Residue Replacements in a Minibinder Against a DUF835 Protein

The target is a DUF835 domain-containing protein from Flavobacterium.

Target sequence: MNLFEECIEVLGESARVLDKTETDIVFKKFENSVPITWYGRIDWENLNDFEEIQNSKEILNHIRAEDKCLVLWNDMSLPVIETTVASFLENIDDVLEVSFDTWLVVNSKNVIIEFFHDRLIKLVKTNYGLLG

Starting binder sequence: MRPYSFYTLEELRRRFGKYDRELFEQLALKLELIKELAAEYDRLPPTEENRKRRDKIERRVEENSEQFDREVDEHLRILAELEAQ

Predicted structure:
Amino acid sequence: MNLFEECIEVLGESARVLDKTETDIVFKKFENSVPITWYGRIDWENLNDFEEIQNSKEILNHIRAEDKCLVLWNDMSLPVIETTVASFLENIDDVLEVSFDTWLVVNSKNVIIEFFHDRLIKLVKTNYGLLG
Amino acid sequence: MRPYSFYTLEELRRRFGKYDRELFEQLALKLELIKELAAEYDRLPPTEENRKRRDKIERRVEENSEQFDREVDEHLRILAELEAQ
Repeated sequence: MNLFEECIEVLGESARVLDKTETDIVFKKFENSVPITWYGRIDWENLNDFEEIQNSKEILNHIRAEDKCLVLWNDMSLPVIETTVASFLENIDDVLEVSFDTWLVVNSKNVIIEFFHDRLIKLVKTNYGLLG
Repeated sequence: MRPYSFYTLEELRRRFGKYDRELFEQLALKLELIKELAAEYDRLPPTEENRKRRDKIERRVEENSEQFDREVDEHLRILAELEAQ
């Protein structure tokens, strides 16, 4: 069982795995919502208004535990999954170890969060696209 | 401890260090994290008590190494396209 499959097993009924078409649409909207570097990460240097977060639970200052969220792994071979913020936080180590870089997208709050492998967490509120 | 990636740190520095220092530093850190996972595996005694933990780390090393190599391959492909323009 690979890391992705183990992550899905741990999340259980709270997780829906998006199909290829849905996954491609989500990534396209994501890439249109924030500036992206040529190598595929959020280009924070070209964003004027983002917040650095010290630990993962502080995201609850911006989003609610019951909010639905999308988990985007920075790995072209992986689908997007849909879960709740609560389930994500409860299982965060299993989710984050699947890829070096992971994004959490919370459409109901217009929030995108990047989890980088060196434990940096950055949050931006979007005005665009991913929301609808 | 042998590298778990097709790419060495020196190769990454040579290819990316001049063109995009930030990307090079990110890749160097990812490679270091893979090496630290491998070292953790080597430090855990091969007992039944440690079996699940050792199995998990081994999968992380293998999968993170494969992801890393795919990432670098894609970056080199993009860079080659940019240089051809």

All structures and binding effects described here come from computation, not from measurement.

1. The first mutant carries Arg60Lys, Glu63Asp and Asn64Phe in binder helix 3, where the original residues touch target Leu3 and Glu97, Asn2 and Leu3, and Phe100, respectively. The combination is computed to be unfavorable. Phe64 spreads over target Glu97, Ser99 and Phe100, but Lys60 loses a salt bridge to Glu97 and the shorter Asp63 a hydrogen bond to the Leu3 backbone, probably outweighing that gain.

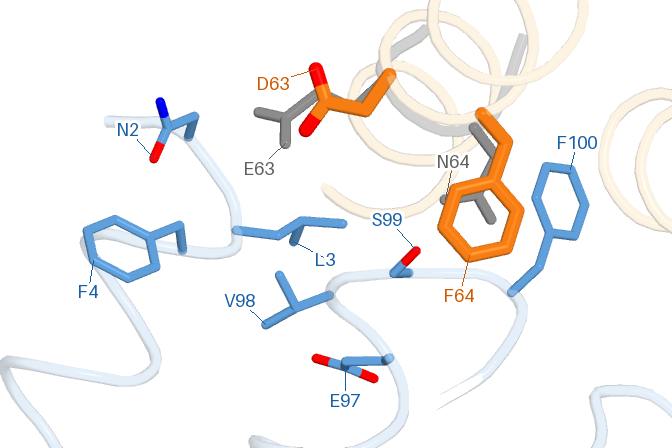
Asn64Phe and Glu63Asp near target Asn2, Leu3, Glu97 and Phe100, with old side chains gray, new ones orange and target residues blue. Each close-up shows one of several predicted models, with close polar atoms joined by dashes; the description keeps to bonds found in a majority of the models.

2. Leu29Thr, in helix 2, accompanies Lys56His and Glu63Ile. Leu29 grazes target His117 and Asp118, Lys56 forms salt bridges with target Glu6, Asp94 and Glu97, and Glu63 holds the Leu3 backbone. The set is predicted to be severely damaging. No reliable complex emerges, though mostly uncharged histidine would plausibly suit that acidic cluster poorly.

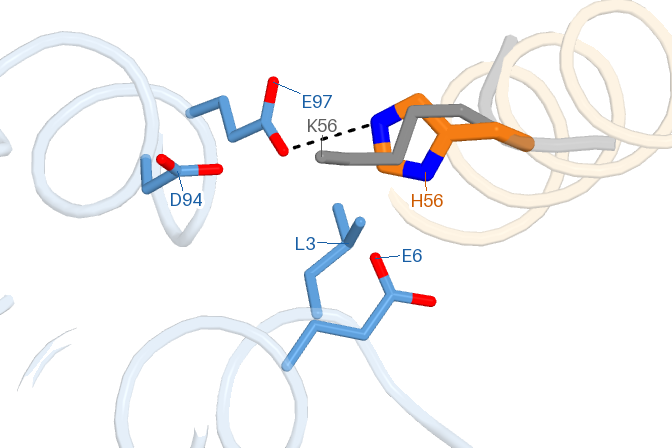
Lys56His beside target Leu3, Glu6, Asp94 and Glu97.

3. Next come Gln26Tyr, Arg60Phe and Gln67Arg. Gln26, in helix 2, hydrogen-bonds to target Arg41, Arg60 pairs with target Glu97, and Gln67 bonds to target Asn74 and Ser99. This mutant is predicted to be advantageous and becomes the incumbent, the design later mutants build on and are judged against. Tyr26 lies against target Tyr39 and Arg41 and hydrogen-bonds to Asp101; Phe60 covers Leu3, Glu97, Ser99, Phe100 and His117; Arg67 takes over a salt bridge to Asp75 from binder Arg70. Broader aromatic packing probably helps, but the three contributions cannot be separated.

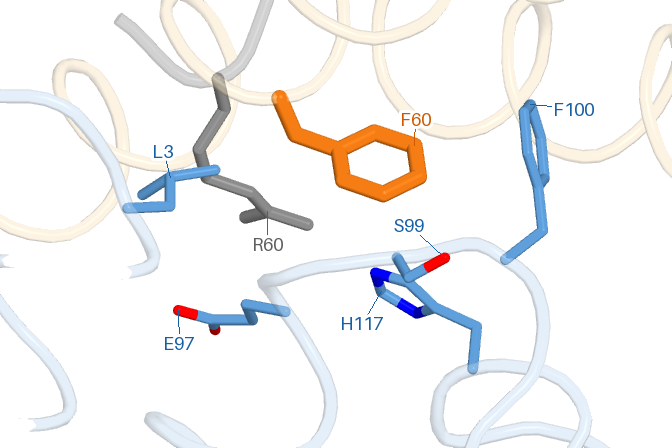
Arg60Phe among target Leu3, Glu97, Ser99, Phe100 and His117.

4. Leu29Glu, Ile57Val and His75Tyr alter a contact with target Phe116, a position with no lasting contact, and a contact with target Trp38 and Tyr39. The result is computed to be unfavorable. Tyr75 keeps its packing and adds a hydrogen bond to the Tyr39 backbone, while Glu29 still meets Phe116. Placing a carboxylate against that nonpolar ring may be the cost.

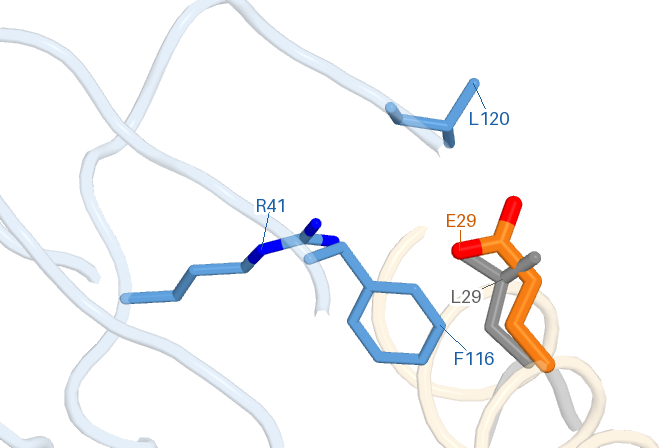
Leu29Glu near target Arg41, Phe116 and Leu120.

5. Asp20Val, Glu22Gln and Phe60His change a loop residue hydrogen-bonded to target Trp38, an acid close to target Asp43 and Glu45, and the ring spanning Leu3 to Phe100. Together they are predicted to be highly damaging. Gln22 exchanges repulsion for a hydrogen bond to Glu45, but Val20 cannot bond to Trp38 and His60 loses Ser99 and Phe100. Those losses likely dominate.

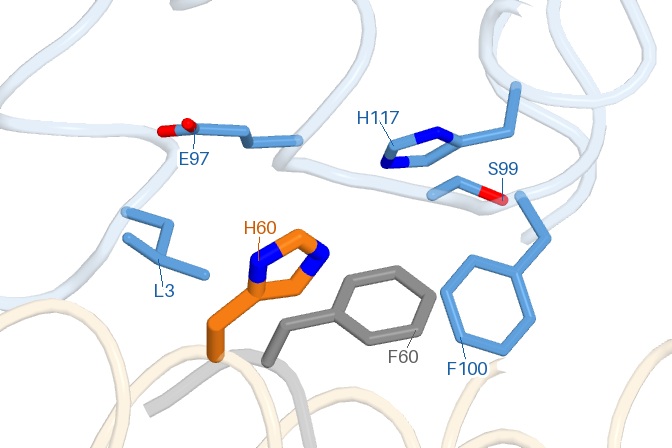
Phe60His with target Leu3, Glu97, Phe100 and His117.

6. This mutant combines Lys30Trp, Arg59Trp and His75Tyr. Lys30 rests on target Phe100 and Phe116, Arg59 engages target Glu6 and the Met1 backbone, and His75 touches Trp38 and Tyr39. The change is computed to be unfavorable. Tyr75 retains its partners, but Trp30 loses Phe116, and Trp59 merely packs on Asn2 and Leu3. Bulk seems a poor substitute for arginine's salt bridge and hydrogen bond.

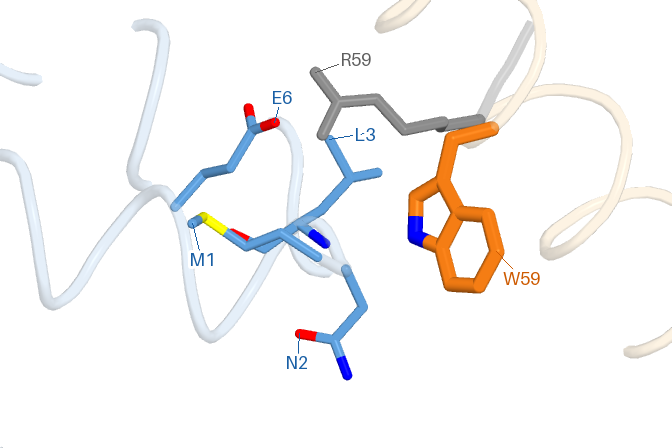
Arg59Trp beside target Met1, Asn2, Leu3 and Glu6.

7. Leu23Gly, Phe60Gln and Arg67Phe affect the packing on target Trp38 and Tyr39, the broad contact around Leu3, and the salt bridge to Asp75. A strongly damaging effect is predicted. Gly23 scarcely reaches Tyr39, Gln60 keeps only Leu3 and Glu97, and Phe67 meets Asn74 and Asp75 without a complementary charge. Glycine may also destabilize helix 2.

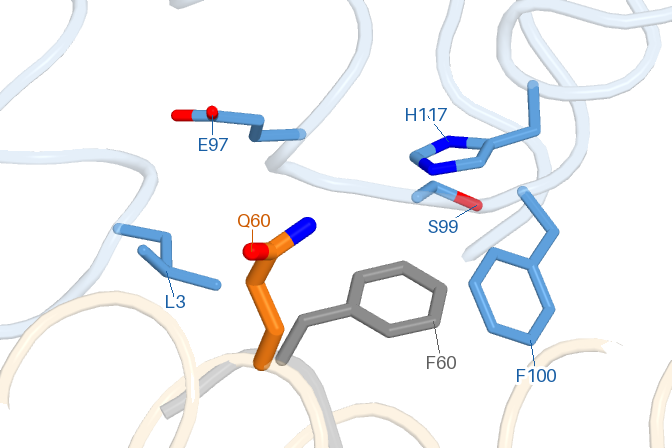
Phe60Gln with target Leu3, Glu97, Phe100 and His117.

8. The replacements are Tyr26Ile, Leu33Phe and Glu63Gly. Tyr26 hydrogen-bonds to target Asp101, Leu33 sits among target Phe100, Phe116, His117 and Arg119, and Glu63 contacts Asn2 and Leu3. They are computed to be very unfavorable. Ile26 touches only Arg41, Phe33 loses Arg119, and Gly63 leaves the interface. The loss of two hydrogen bonds and their surrounding packing is a likely cause.

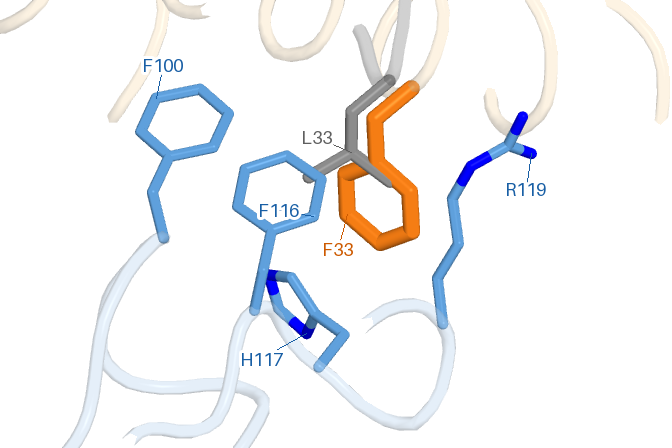
Leu33Phe among target Phe100, Phe116, His117 and Arg119.

9. Lys30Arg, Leu33Phe and Phe60Val involve three binder residues that all touch target Phe100. The mutant is predicted to be damaging. Arg30 preserves lysine's contacts, but Phe33 loses target Phe100 and Phe116, and the small Val60 reaches only Leu3 and Glu97. Thinner coverage of the target's aromatic patch may explain the decline.

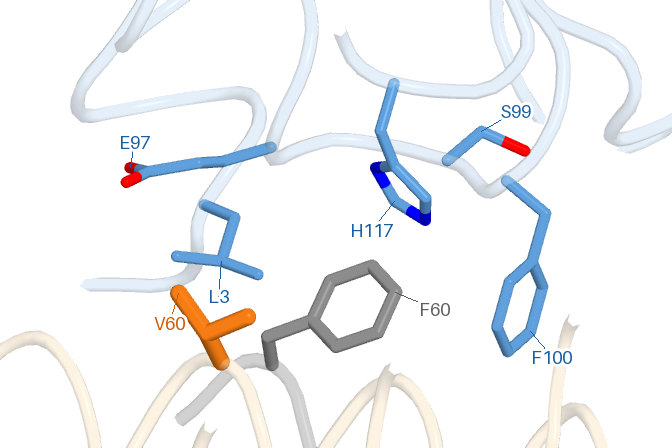
Phe60Val with target Leu3, Glu97, Phe100 and His117.

10. Asp20Met, Tyr26Leu and Asn64Tyr replace the hydrogen-bond partners of target Trp38 and Asp101 and a neighbor of Phe100. The outcome is computed to be severely unfavorable. The binder finds no dependable placement, so its contacts are unknown, although neither methionine nor leucine could reproduce the original hydrogen bonds.

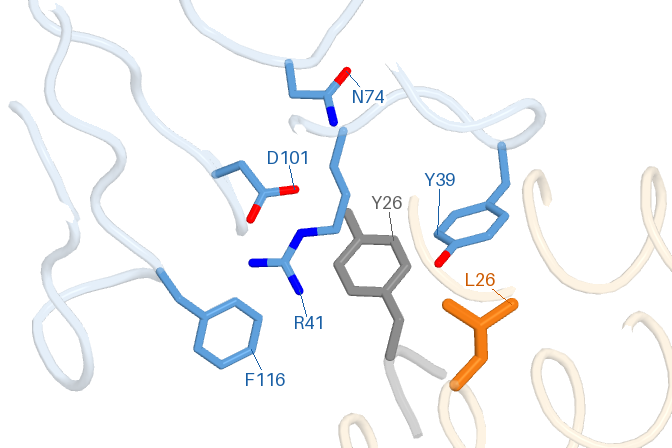
Tyr26Leu laid onto the incumbent's pose, near target Tyr39, Arg41, Asp101 and Phe116.

11. In Glu36Asp, Glu63Ile and His75Ile, the outgoing residues pair with target Arg119, bond to the Leu3 backbone, and pack on Trp38 and Tyr39, respectively. This set is predicted to be damaging. Asp36 keeps the salt bridge and Ile75 the packing, but Ile63 only leans on Leu3, and binder Asp20 releases Trp38. The missing hydrogen bonds may be responsible.

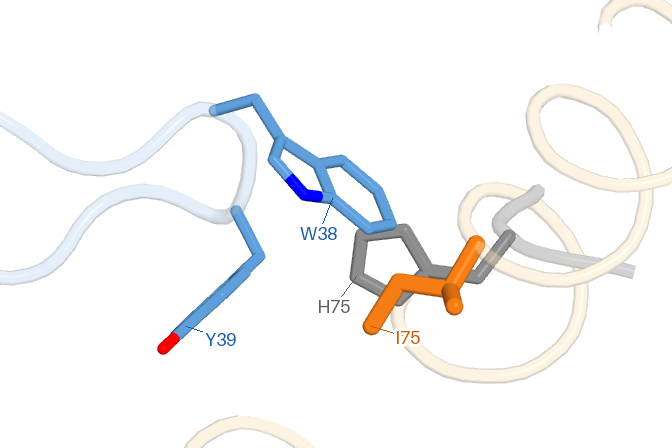
His75Ile against target Trp38 and Tyr39.

12. Glu22Met, Lys30Val and Arg59His remove an acid near target Asp43 and Glu45, a long chain on Phe100 and Phe116, and a salt-bridge partner of Glu6. The predicted effect is highly damaging. With no trustworthy model of the complex, the cause is uncertain; valine and histidine may be too short for the original contacts.

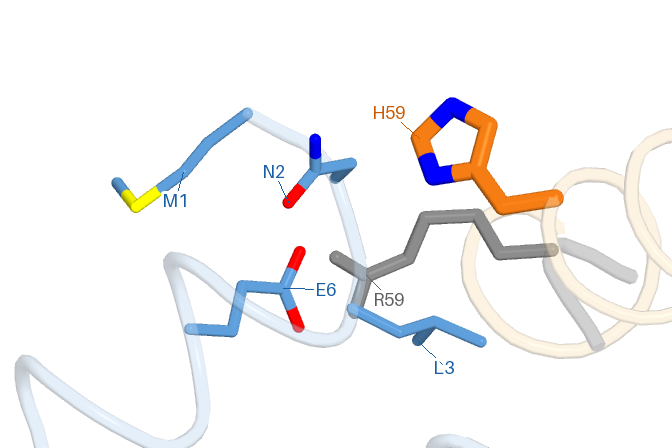
Arg59His beside target Met1, Asn2, Leu3 and Glu6.

13. Here Leu33Asn and Leu37Tyr join Phe60Met. Leu33 and Phe60 share target Phe100 and His117, while Leu37 only brushes His117 and Arg119. The mutant is computed to be strongly unfavorable. Asn33 hydrogen-bonds to Arg119 and Tyr37 reaches Phe100, but Asn33 loses Phe116 and His117, and Met60 keeps only Leu3 and Glu97. The new contacts apparently cannot repay the lost packing.

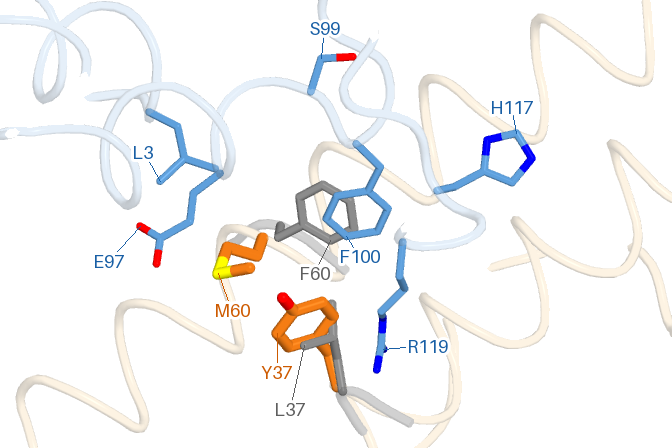
Phe60Met and Leu37Tyr near target Leu3, Glu97, Phe100, His117 and Arg119.

14. Tyr26Glu, Glu63Val and His75Glu alter contacts with target Tyr39, Arg41 and Asp101, with Asn2 and Leu3, and with Trp38 and Tyr39. They are predicted to be very damaging. Glu26 gains a salt bridge to Arg41 but loses Asp101, and neither Val63 nor Glu75 holds a stable contact. One ion pair seems insufficient to offset weakening both ends of the interface.

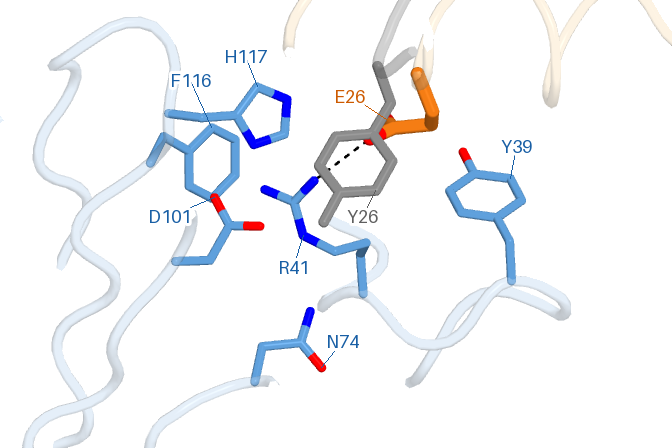
Tyr26Glu among target Tyr39, Arg41, Asp101 and Phe116.

15. Leu33Asn returns with Glu63Arg and Ile78Thr. Leu33 lies against target Phe100, Phe116, His117 and Arg119, Glu63 bonds to Leu3, and Ile78 skims Trp38. The combination is computed to be markedly unfavorable. Thr78 packs on Trp38, but Asn33 retains only Phe100, and Arg63 turns from Leu3 to pair with target Asp75. Giving up those established contacts probably costs more than the salt bridge provides.

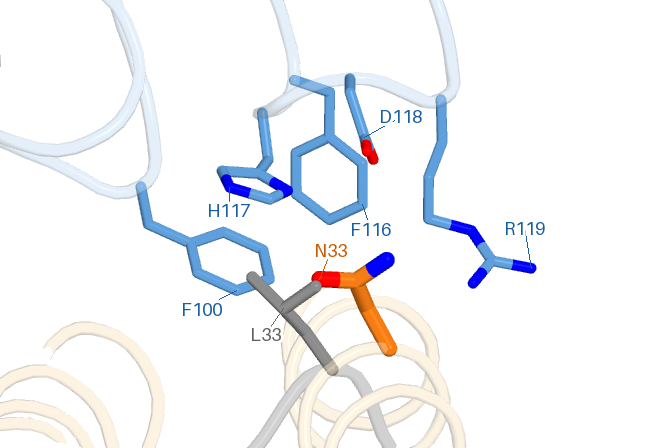
Leu33Asn near target Phe100, Phe116, His117 and Arg119.

16. Lys56His, Phe60Val and Arg67Ser change the helix 3 residues facing target Glu6, Asp94 and Glu97, the Leu3 patch, and Asp75. This mutant is predicted to be severely damaging. His56 and Ser67 offer only hydrogen bonds, to Glu97 and Asp75, and Val60 loses Ser99 and His117. The acidic target surface likely favors the former positive charges.

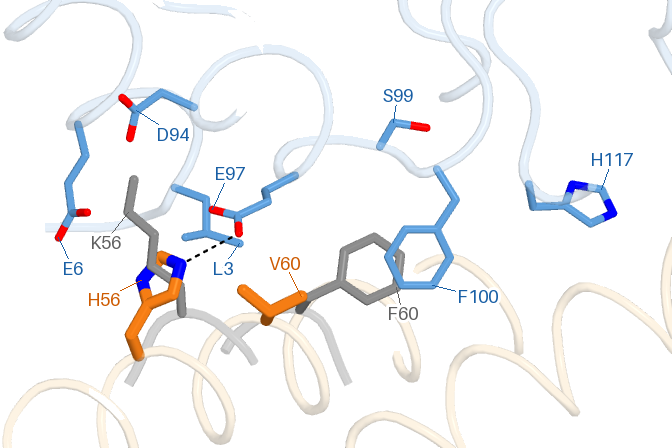
Phe60Val and Lys56His near target Leu3, Glu6, Asp94, Glu97 and Phe100.

17. Lys30Leu, Phe60Ile and Glu63Gln replace residues touching target Phe100 and Phe116, Leu3 through His117, and the Leu3 backbone. A very unfavorable result is computed. Leu30 keeps both rings, but Ile60 contacts only Leu3 and Glu97, and Gln63 loses the backbone hydrogen bond. Aliphatic side chains appear to cover this surface less well than Phe60 does.

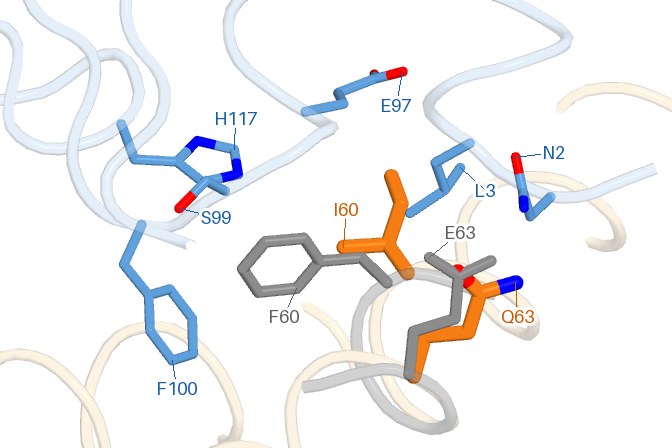
Phe60Ile and Glu63Gln near target Asn2, Leu3, Glu97 and Phe100.

18. The next mutant carries Leu37Arg, Arg53Asn and Arg67Trp. Leu37 lightly touches target His117 and Arg119, while Arg53 and Arg67 pair with target Glu97 and Asp75. It is predicted to be strongly damaging. Arg37 forms a salt bridge to Glu97, but Asn53 disengages, Trp67 merely packs on Asp75, and binder Phe60 loses Ser99 and Phe100. Trading two ion pairs for one may contribute.

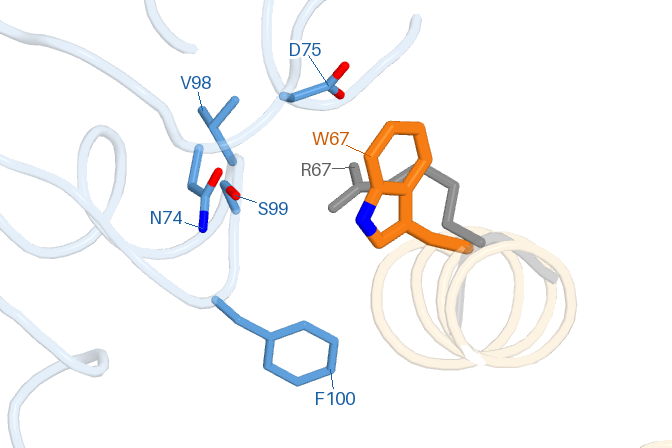
Arg67Trp near target Asn74, Asp75, Ser99 and Phe100.

19. Leu37Arg is now paired with Lys30Gln and Glu49Ala. Leu37 is at the edge of target His117 and Arg119, Lys30 rests on Phe100 and Phe116, and Glu49 has no lasting contact. The mutant is computed to be favorable and becomes the incumbent. Gln30 keeps both rings, and Arg37 again pairs with Glu97, which binder Lys56 releases while packing on Leu3 and Glu6. The contrast with mutant 18 suggests that Arg37 fits when Arg53 and Arg67 remain, but no replacement can be credited alone.

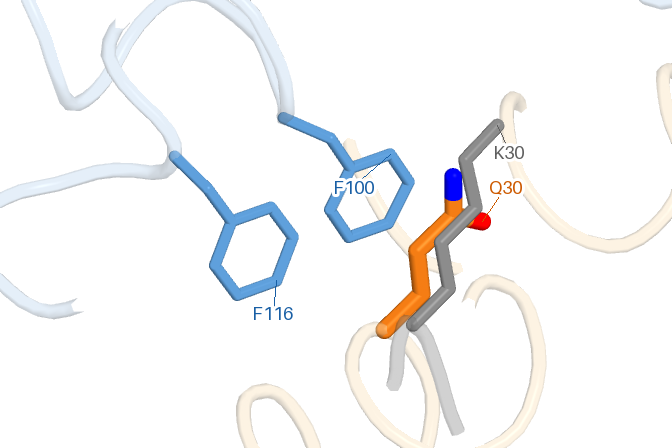
Lys30Gln against target Phe100 and Phe116.

Mutant 19 is the best design overall, with a confidently modeled interface and better predicted binding than the start. It carries Gln26Tyr, Lys30Gln, Leu37Arg, Glu49Ala, Arg60Phe and Gln67Arg.

Final binder sequence: MRPYSFYTLEELRRRFGKYDRELFEYLALQLELIKERAAEYDRLPPTEANRKRRDKIERFVEENSERFDREVDEHLRILAELEAQ

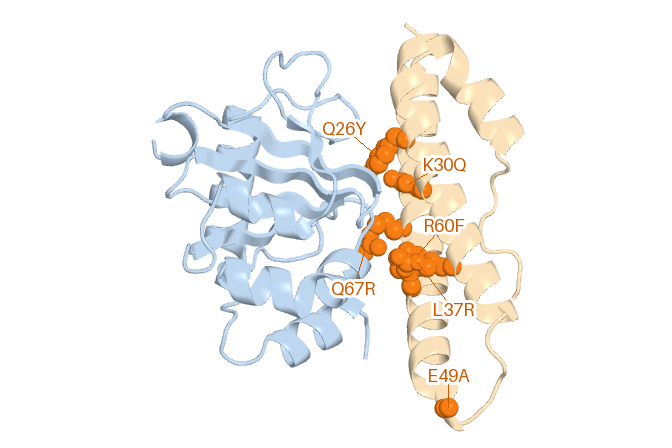
The final complex, with the target pale blue, the binder pale orange and side chains that differ from the start as orange spheres.

For this target, the predictions favor aromatic packing flanked by complementary charges. At binder position 60 they favor phenylalanine, against target Leu3, Glu97 and His117, and at 26 tyrosine, whose hydroxyl reaches Asp101. Leucines at binder 23, 29 and 33, glutamine at 30 and histidine at 75 cover target Trp38, Tyr39, Phe100 and Phe116. Long basic side chains at binder 37, 56, 59 and 67 meet target Glu97, Asp94, Glu6 and Asp75, while binder Glu63 and Asp20 hydrogen-bond to the Leu3 backbone and Trp38.

The predictions argue against smaller or nonaromatic residues at binder 26 and 60, loss of the positive charges facing the target's acids, and replacement of Glu63. Because every mutant changes three positions, these preferences are inferred from combinations.